The surface that the binder covered was mostly helical, with exposed hydrocarbon side chains lying close to positively charged arginines. It belonged to a sigma-70-like protein from Streptomyces, of which this sequence may be a single domain. The binder was a nanobody, with binding loops CDR1, CDR2 and CDR3, numbered here sequentially along the chain and not by an antibody scheme. Every structure and outcome below reflects a prediction model's reading of the interface, not an experiment.

Target sequence: MLGYKAFCLRNENRYIQYARARSLEPVRARAVVESVLQTLVMQWPQIMSSDRPAFEAWEVLVCRVAAAAREARRGCDGQGRDTVHQALSGLEADVVLLRYRLSLSPAETADLMGLEVPEVTVSLRKGVSALLAPA

Starting nanobody: EVQLQESGGGLVQAGGSLRLSCAASGRTVSIFWSGWFRQAPGKEREFVAEIYGEDGGIYYADSVKGRFTISRDNAKNTVYLQMNSLKPEDTAVYYCAALGIDPDLPPYWGQGTQVTVSS

In the starting complex, the target's Val128 and Leu132 formed a hydrophobic patch under the nanobody's CDR1 and CDR3, with framework residues Phe37 and Trp109 also reaching Leu132. CDR2 lay over the target's Thr121, Leu124 and Arg125, while the target's Tyr100 and Arg101 met CDR1 and CDR3, respectively. Each candidate was made from, and compared with, the best design so far, called the reference. All mutations were in the nanobody.

The first candidate, Asp55Val, scored below the starting design. In CDR2, Asp55 had formed a salt bridge with the target's Arg99 and rested against its Pro106. Valine is similar in size but cannot pair with a charge, and the model no longer placed the nanobody with confidence. This suggested that a hydrocarbon was a poor substitute for an acid beside Arg99.

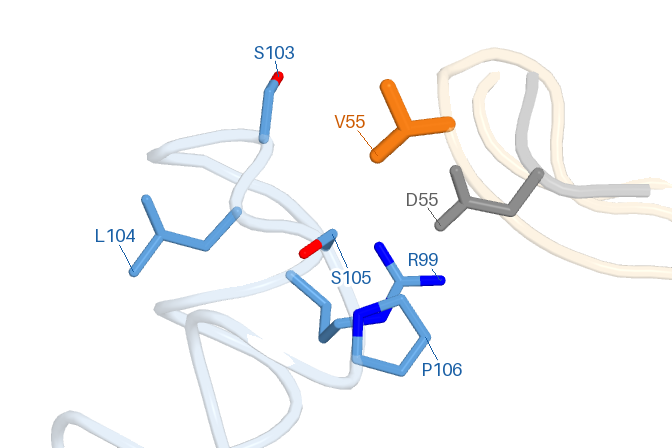
Asp55Val near the target's Arg99 and Pro106, with the old side chain in gray, the new one in orange and target residues in blue. Here and below, any dashes link polar atoms that lie close in one sampled model; a bond that most other predictions lack is treated as absent in the text.

Glu50Gln was predicted to bind far worse. Glu50, in CDR2, had made a salt bridge with the target's Arg125, and the variant had no reliable docked position. Glutamine keeps nearly the same shape and can still form hydrogen bonds, so the comparison pointed to the negative charge itself as the important feature.

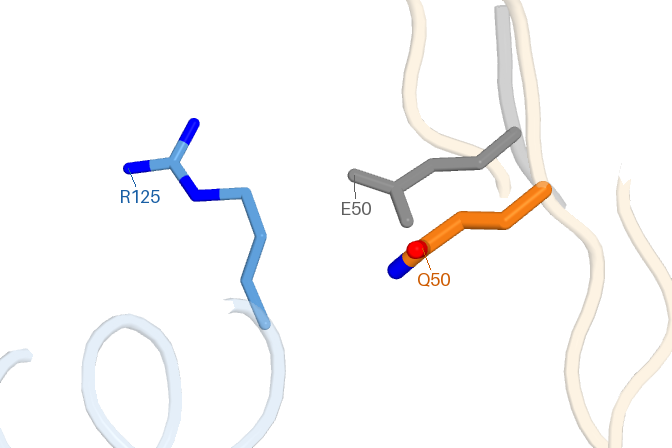
Glu50Gln beside the target's Arg125.

Trp33Gln made the nanobody less likely to bind, by the model. The CDR1 tryptophan had lain across the target's Val128 and Leu132, and with glutamine the placement of the nanobody became uncertain. A flexible amide presumably made a poor cover for hydrocarbon that a broad ring had shielded from water.

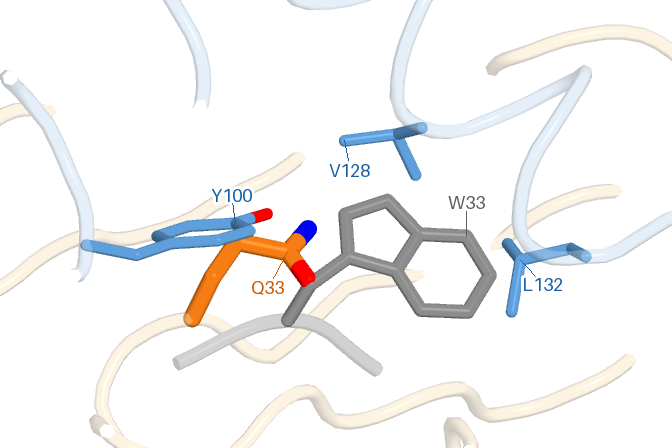
Trp33Gln with the target's Tyr100, Val128 and Leu132.

Trp33Tyr/Pro107Ala scored far above the starting design and became the reference. Tyr33 covered the target's Val128 and Leu132 as tryptophan had. In CDR3, Pro107 had pressed against Leu132, whereas alanine only grazed it and Leu131. An unfavorable approach between the nanobody's Asp104 and the target's Asp82 also disappeared. A smaller ring or a less constrained loop may have allowed a better fit, but the two mutations were not tested separately, so neither could be given the credit.

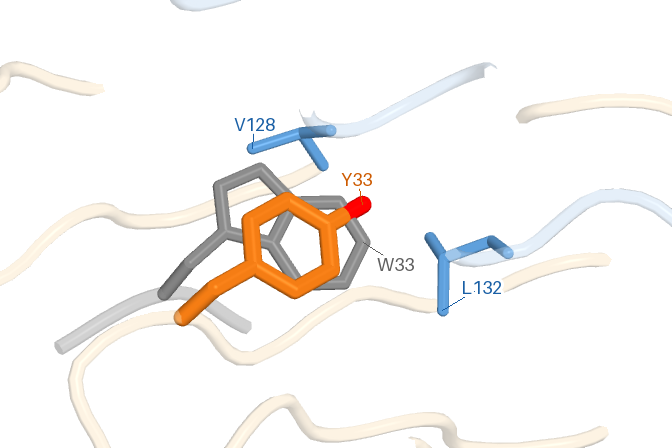
Trp33Tyr against the target's Val128 and Leu132.

Tyr52Arg/Leu105Phe was predicted to be damaging. Tyr52, in CDR2, had contacted the target's Tyr100, Leu124, Arg125 and Val128. Arginine gave up this packing and put a positive charge near Arg125, whose salt bridge with the nanobody's Glu50 was lost. In CDR3, Phe105 kept the leucine's contacts with the target's Val84, Val96 and Leu131 and also reached Leu97 and Arg101. New hydrogen bonds elsewhere did not compensate. Charge repulsion was a plausible cause, although the phenylalanine could have contributed.

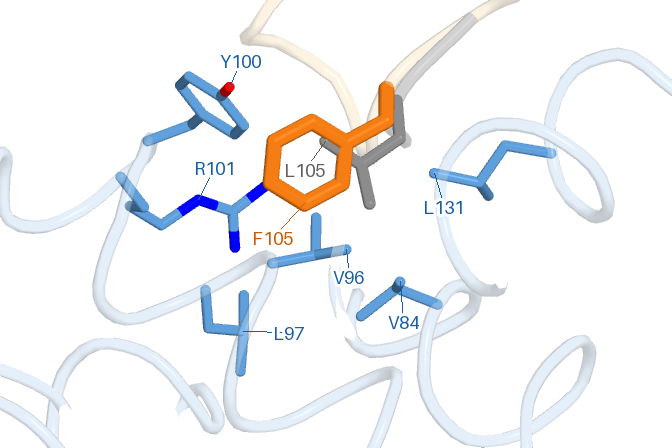
Leu105Phe among the target's Val84, Val96, Leu97, Arg101 and Leu131.

With Gly56Ser/Leu99Met, the design scored below the reference. Gly56, in CDR2, had brushed the target's Arg99 and Tyr100, while serine made no lasting contact. Met99, in CDR3, met the same target residues as leucine: Val128, Leu131 and Leu132. The nanobody's Asp104 gained polar bonds to the target's Thr83 and Arg101 but again came close to the like charge of Asp82. These mixed changes did not clearly explain the decline or assign it to either mutation.

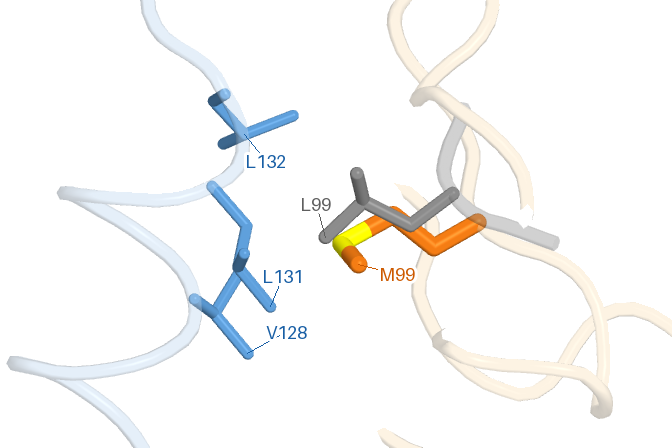
Leu99Met facing the target's Val128, Leu131 and Leu132.

Phe32Glu/Leu99Tyr left the nanobody far less likely to bind, by the model. Phe32, in CDR1, had leaned on the target's Tyr100, and the nanobody's Leu99 had sat on the hydrophobic patch. The variant could not be docked convincingly. Exchanging an aromatic contact for a charge, or crowding the patch with a larger ring, could each have been responsible.

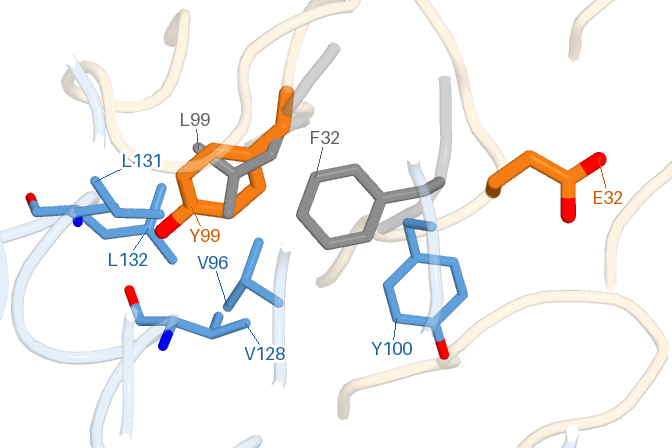
Phe32Glu/Leu99Tyr, laid onto the earlier design's pose, with the target's Tyr100, Val128, Leu131 and Leu132.

Tyr52Leu scored far below the reference. Leucine still touched the target's Tyr100 and Leu124 but lost the tyrosine's contacts with Arg125 and Val128. The salt bridge from the nanobody's Asp102 to the target's Arg101 went as well. Hydrophobic character alone was apparently insufficient here: a flat ring can span neighboring helical turns and lie along an arginine in a way that leucine cannot.

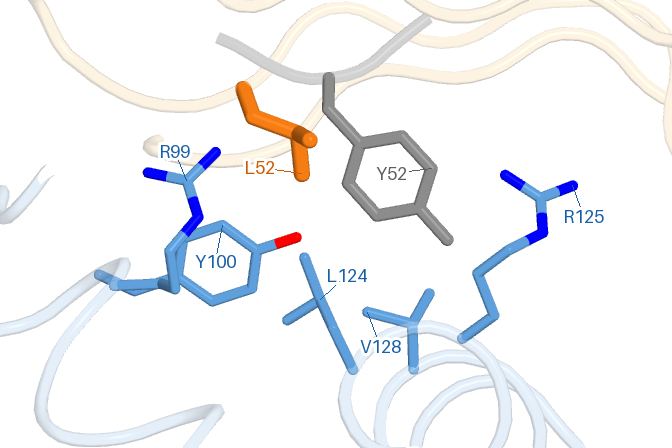
Tyr52Leu with the target's Tyr100, Leu124, Arg125 and Val128.

Asp55Glu was predicted to be tolerated, scoring about level with the reference, which stayed in place. By this stage Asp55 made only glancing contact with the target's Arg99 and Pro106. The longer glutamate settled against Pro106, while the nanobody's Asp102 lost its salt bridge to the target's Arg101. Set beside the valine result, this suggested that acidic or polar character mattered more at this position than exact length.

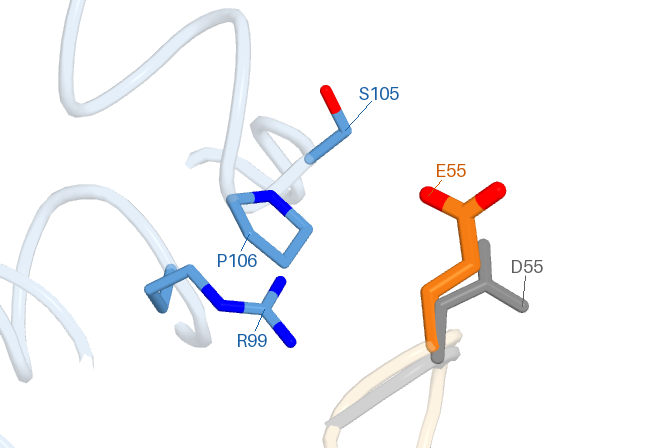
Asp55Glu near the target's Arg99 and Pro106.

For Tyr33Glu, the prediction was much worse binding. The ring that had covered the target's Val128 and Leu132 was gone, and the model found no dependable arrangement of the complex. Burying a carboxylate against hydrocarbon costs it its water and offers no partner in return. As with glutamine, a polar chain seemed unable to stand in for the ring.

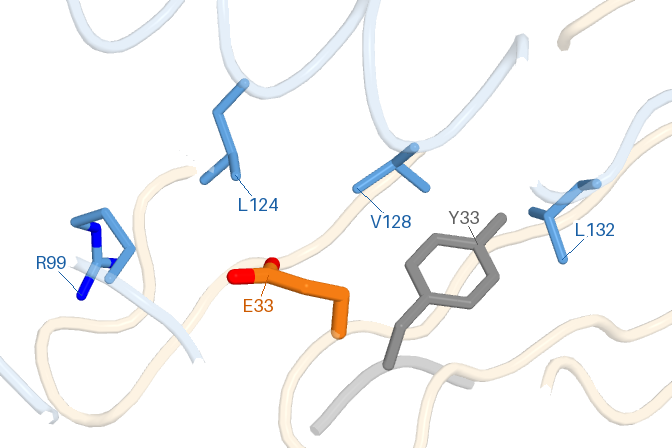
Tyr33Glu with the target's Arg99, Leu124, Val128 and Leu132.

Gly53Arg was predicted to be advantageous and was carried forward into the reference. The CDR2 glycine had only skimmed the target's Tyr100, whereas Arg53 formed a backbone hydrogen bond to it. In CDR3, Ile101 and Asp102 gained backbone hydrogen bonds to the target's Arg101, although Asp102 lost its salt bridge. Since the new bonds involved backbone, the benefit may have come from how the loops sat. Nothing in the contacts showed a need for the positive charge.

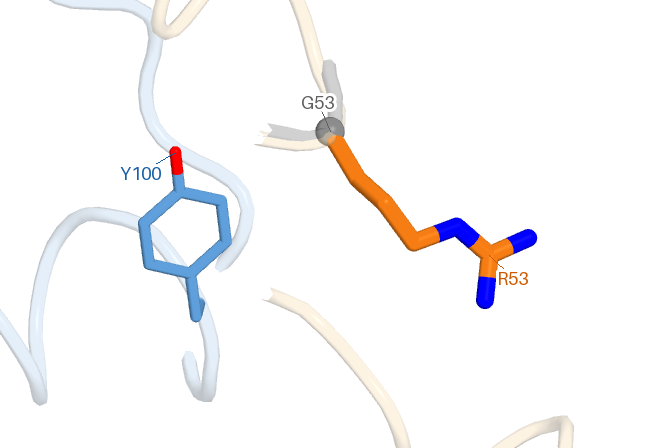
Gly53Arg beside the target's Tyr100.

Leu99Ile made the nanobody more likely to bind, by the model, and it too joined the reference. Isoleucine met the target's Val128, Leu131 and Leu132 just as leucine had, and the differences appeared farther along CDR3. Around the target's Arg101, the nanobody's Ile101 added packing, Pro103 gained a backbone hydrogen bond, and Asp102 traded its backbone bond for a salt bridge. Asp104 lost a backbone bond to the target's Thr83. Isoleucine branches closer to the main chain, which may have steadied the loop while preserving its hydrophobic contacts.

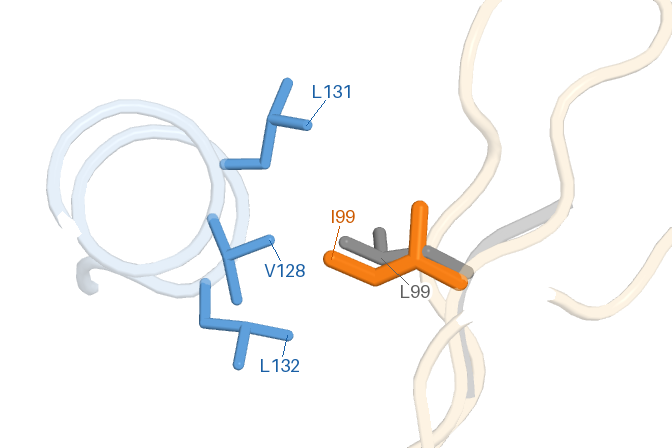
Leu99Ile against the target's Val128, Leu131 and Leu132.

Leu105Val was predicted to be severely damaging. Leu105 had reached from CDR3 into a hydrophobic hollow lined by the target's Val84, Ala87, Leu88, Val96 and Leu131. Valine, one carbon shorter, held no stable contact with the target. The backbone bonds from the nanobody's Ile101 and Pro103 to the target's Arg101 vanished, as did the contact of Asp104 with the target's Thr83. The leucine therefore seemed to anchor the surrounding loop.

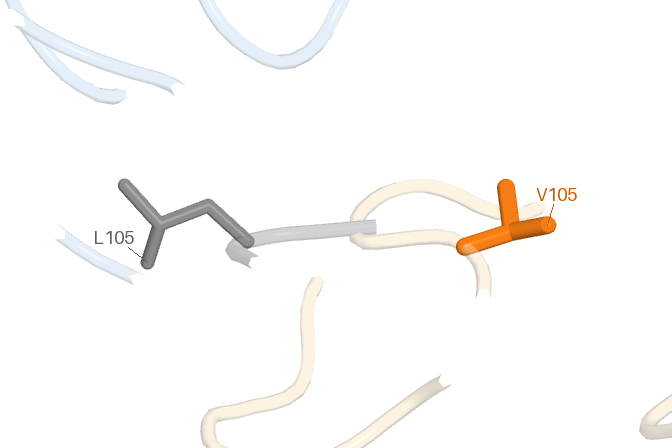
Leu105Val, with the old binder laid onto the new pose and no target residue close enough to be drawn.

Tyr52Phe was predicted to bind about as well as the reference, so tyrosine was retained. Phenylalanine preserved the contacts with the target's Leu124, Arg125 and Val128. Removing the hydroxyl had made little difference where leucine had been very costly, which pointed to the aromatic ring as the useful part.

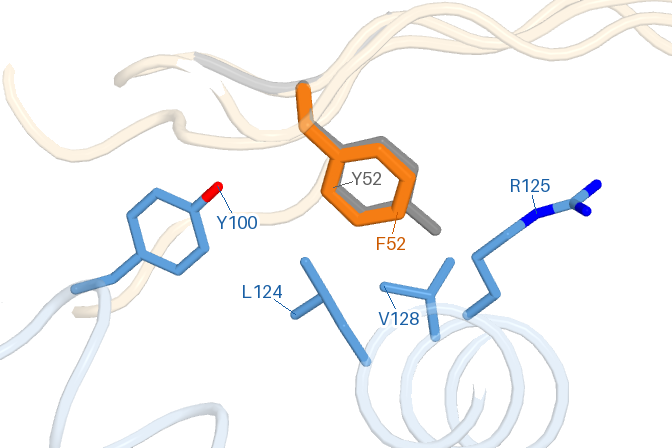
Tyr52Phe with the target's Tyr100, Leu124, Arg125 and Val128.

Tyr33Leu/Asp104Thr scored far below the reference. Tyr33 had covered the target's Val128 and Leu132, and Asp104, in CDR3, had rested on its Thr83. With both replaced, the model could not settle on a complex. The result was consistent with a preference for a ring at position 33, but the loss of the aspartate could also have caused it.

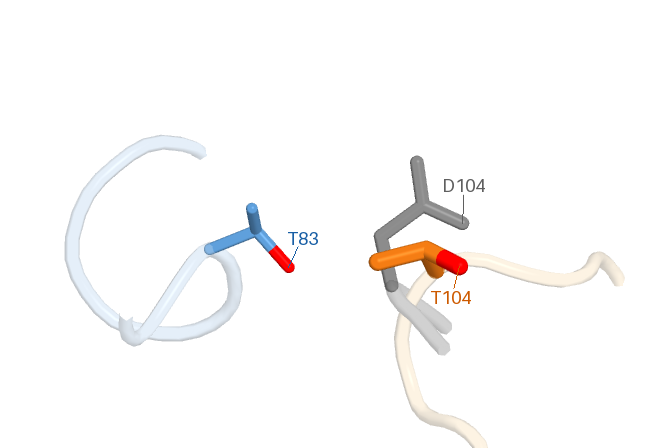
Asp104Thr next to the target's Thr83.

Ile101Glu was predicted to bind worse. The CDR3 isoleucine had nestled against the target's Tyr100 and Arg101, with a backbone hydrogen bond to the latter. Glutamate made only faint contact with either and formed no salt bridge. The nanobody's Glu54 also lost its hold on the target's Arg99 and Tyr100, and Asp102 lost its salt bridge. A nearby arginine did not guarantee a good site for an acid, and hydrophobic packing appeared more useful here.

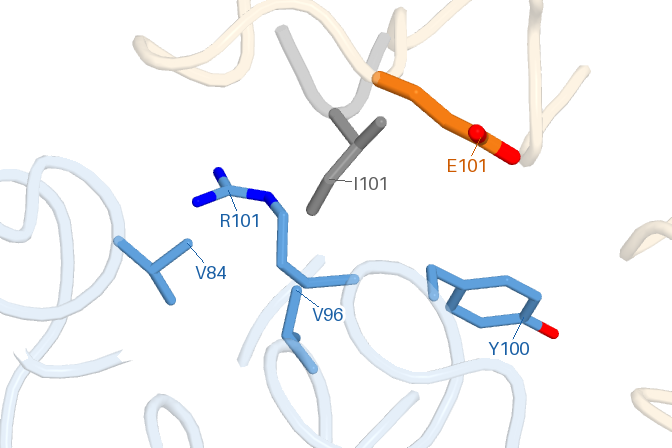
Ile101Glu among the target's Val84, Val96, Tyr100 and Arg101.

With Leu105Ser, the nanobody was less likely to bind, by the model. The small, polar serine kept none of the leucine's contacts in the hollow, and the bonds from the nanobody's Ile101, Asp102 and Pro103 to the target's Arg101 were lost. Like valine, it was probably too short to anchor the loop. The contacts did not explain why serine cost less than valine.

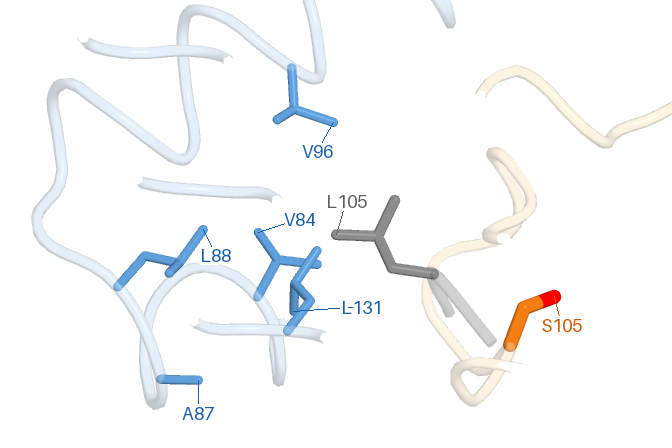
Leu105Ser with the target's Val84, Ala87, Leu88, Val96 and Leu131.

The best design overall carried Trp33Tyr/Gly53Arg/Leu99Ile/Pro107Ala. It scored far above the starting nanobody, and its interface was predicted with confidence.

Final nanobody: EVQLQESGGGLVQAGGSLRLSCAASGRTVSIFYSGWFRQAPGKEREFVAEIYREDGGIYYADSVKGRFTISRDNAKNTVYLQMNSLKPEDTAVYYCAAIGIDPDLPAYWGQGTQVTVSS

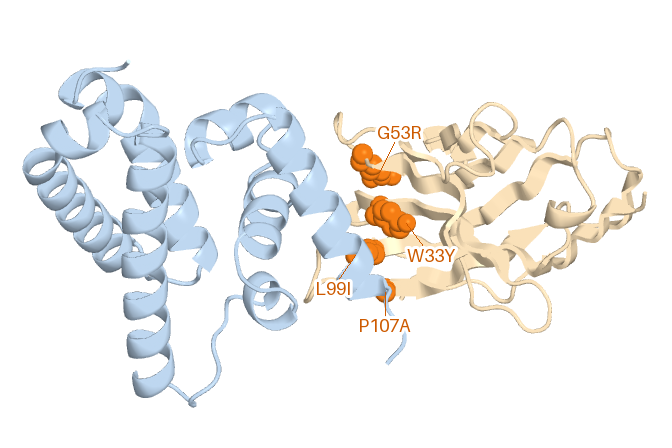
The whole final complex, with the target in pale blue, the nanobody in pale orange and the side chains that differ from the start as orange spheres.

For this target, the predictions favored well-fitted hydrophobic side chains on the exposed hydrocarbon. The patch formed by the target's Val128, Leu131 and Leu132 was best served by an aromatic ring at nanobody position 33 and isoleucine at 99, with Phe37 and Trp109 alongside. The hollow beside the target's Val84 and Val96 called for the reach of leucine at 105. The target's Arg125 was best matched by a negative charge at nanobody position 50 and an aromatic ring, tyrosine or phenylalanine, at 52.

Around the target's Arg99, Tyr100 and Arg101, the model favored isoleucine at nanobody position 101, arginine over glycine at 53, and either acid at 55. Backbone hydrogen bonds in this region accompanied the gains from Gly53Arg and Leu99Ile, while the salt bridge from Asp102 appeared dispensable. The changes to avoid, by these predictions, were glutamine or glutamate at 33, neutralizing 50, removing the ring at 52, valine at 55, an acid at 101, and shortening the side chain at 105.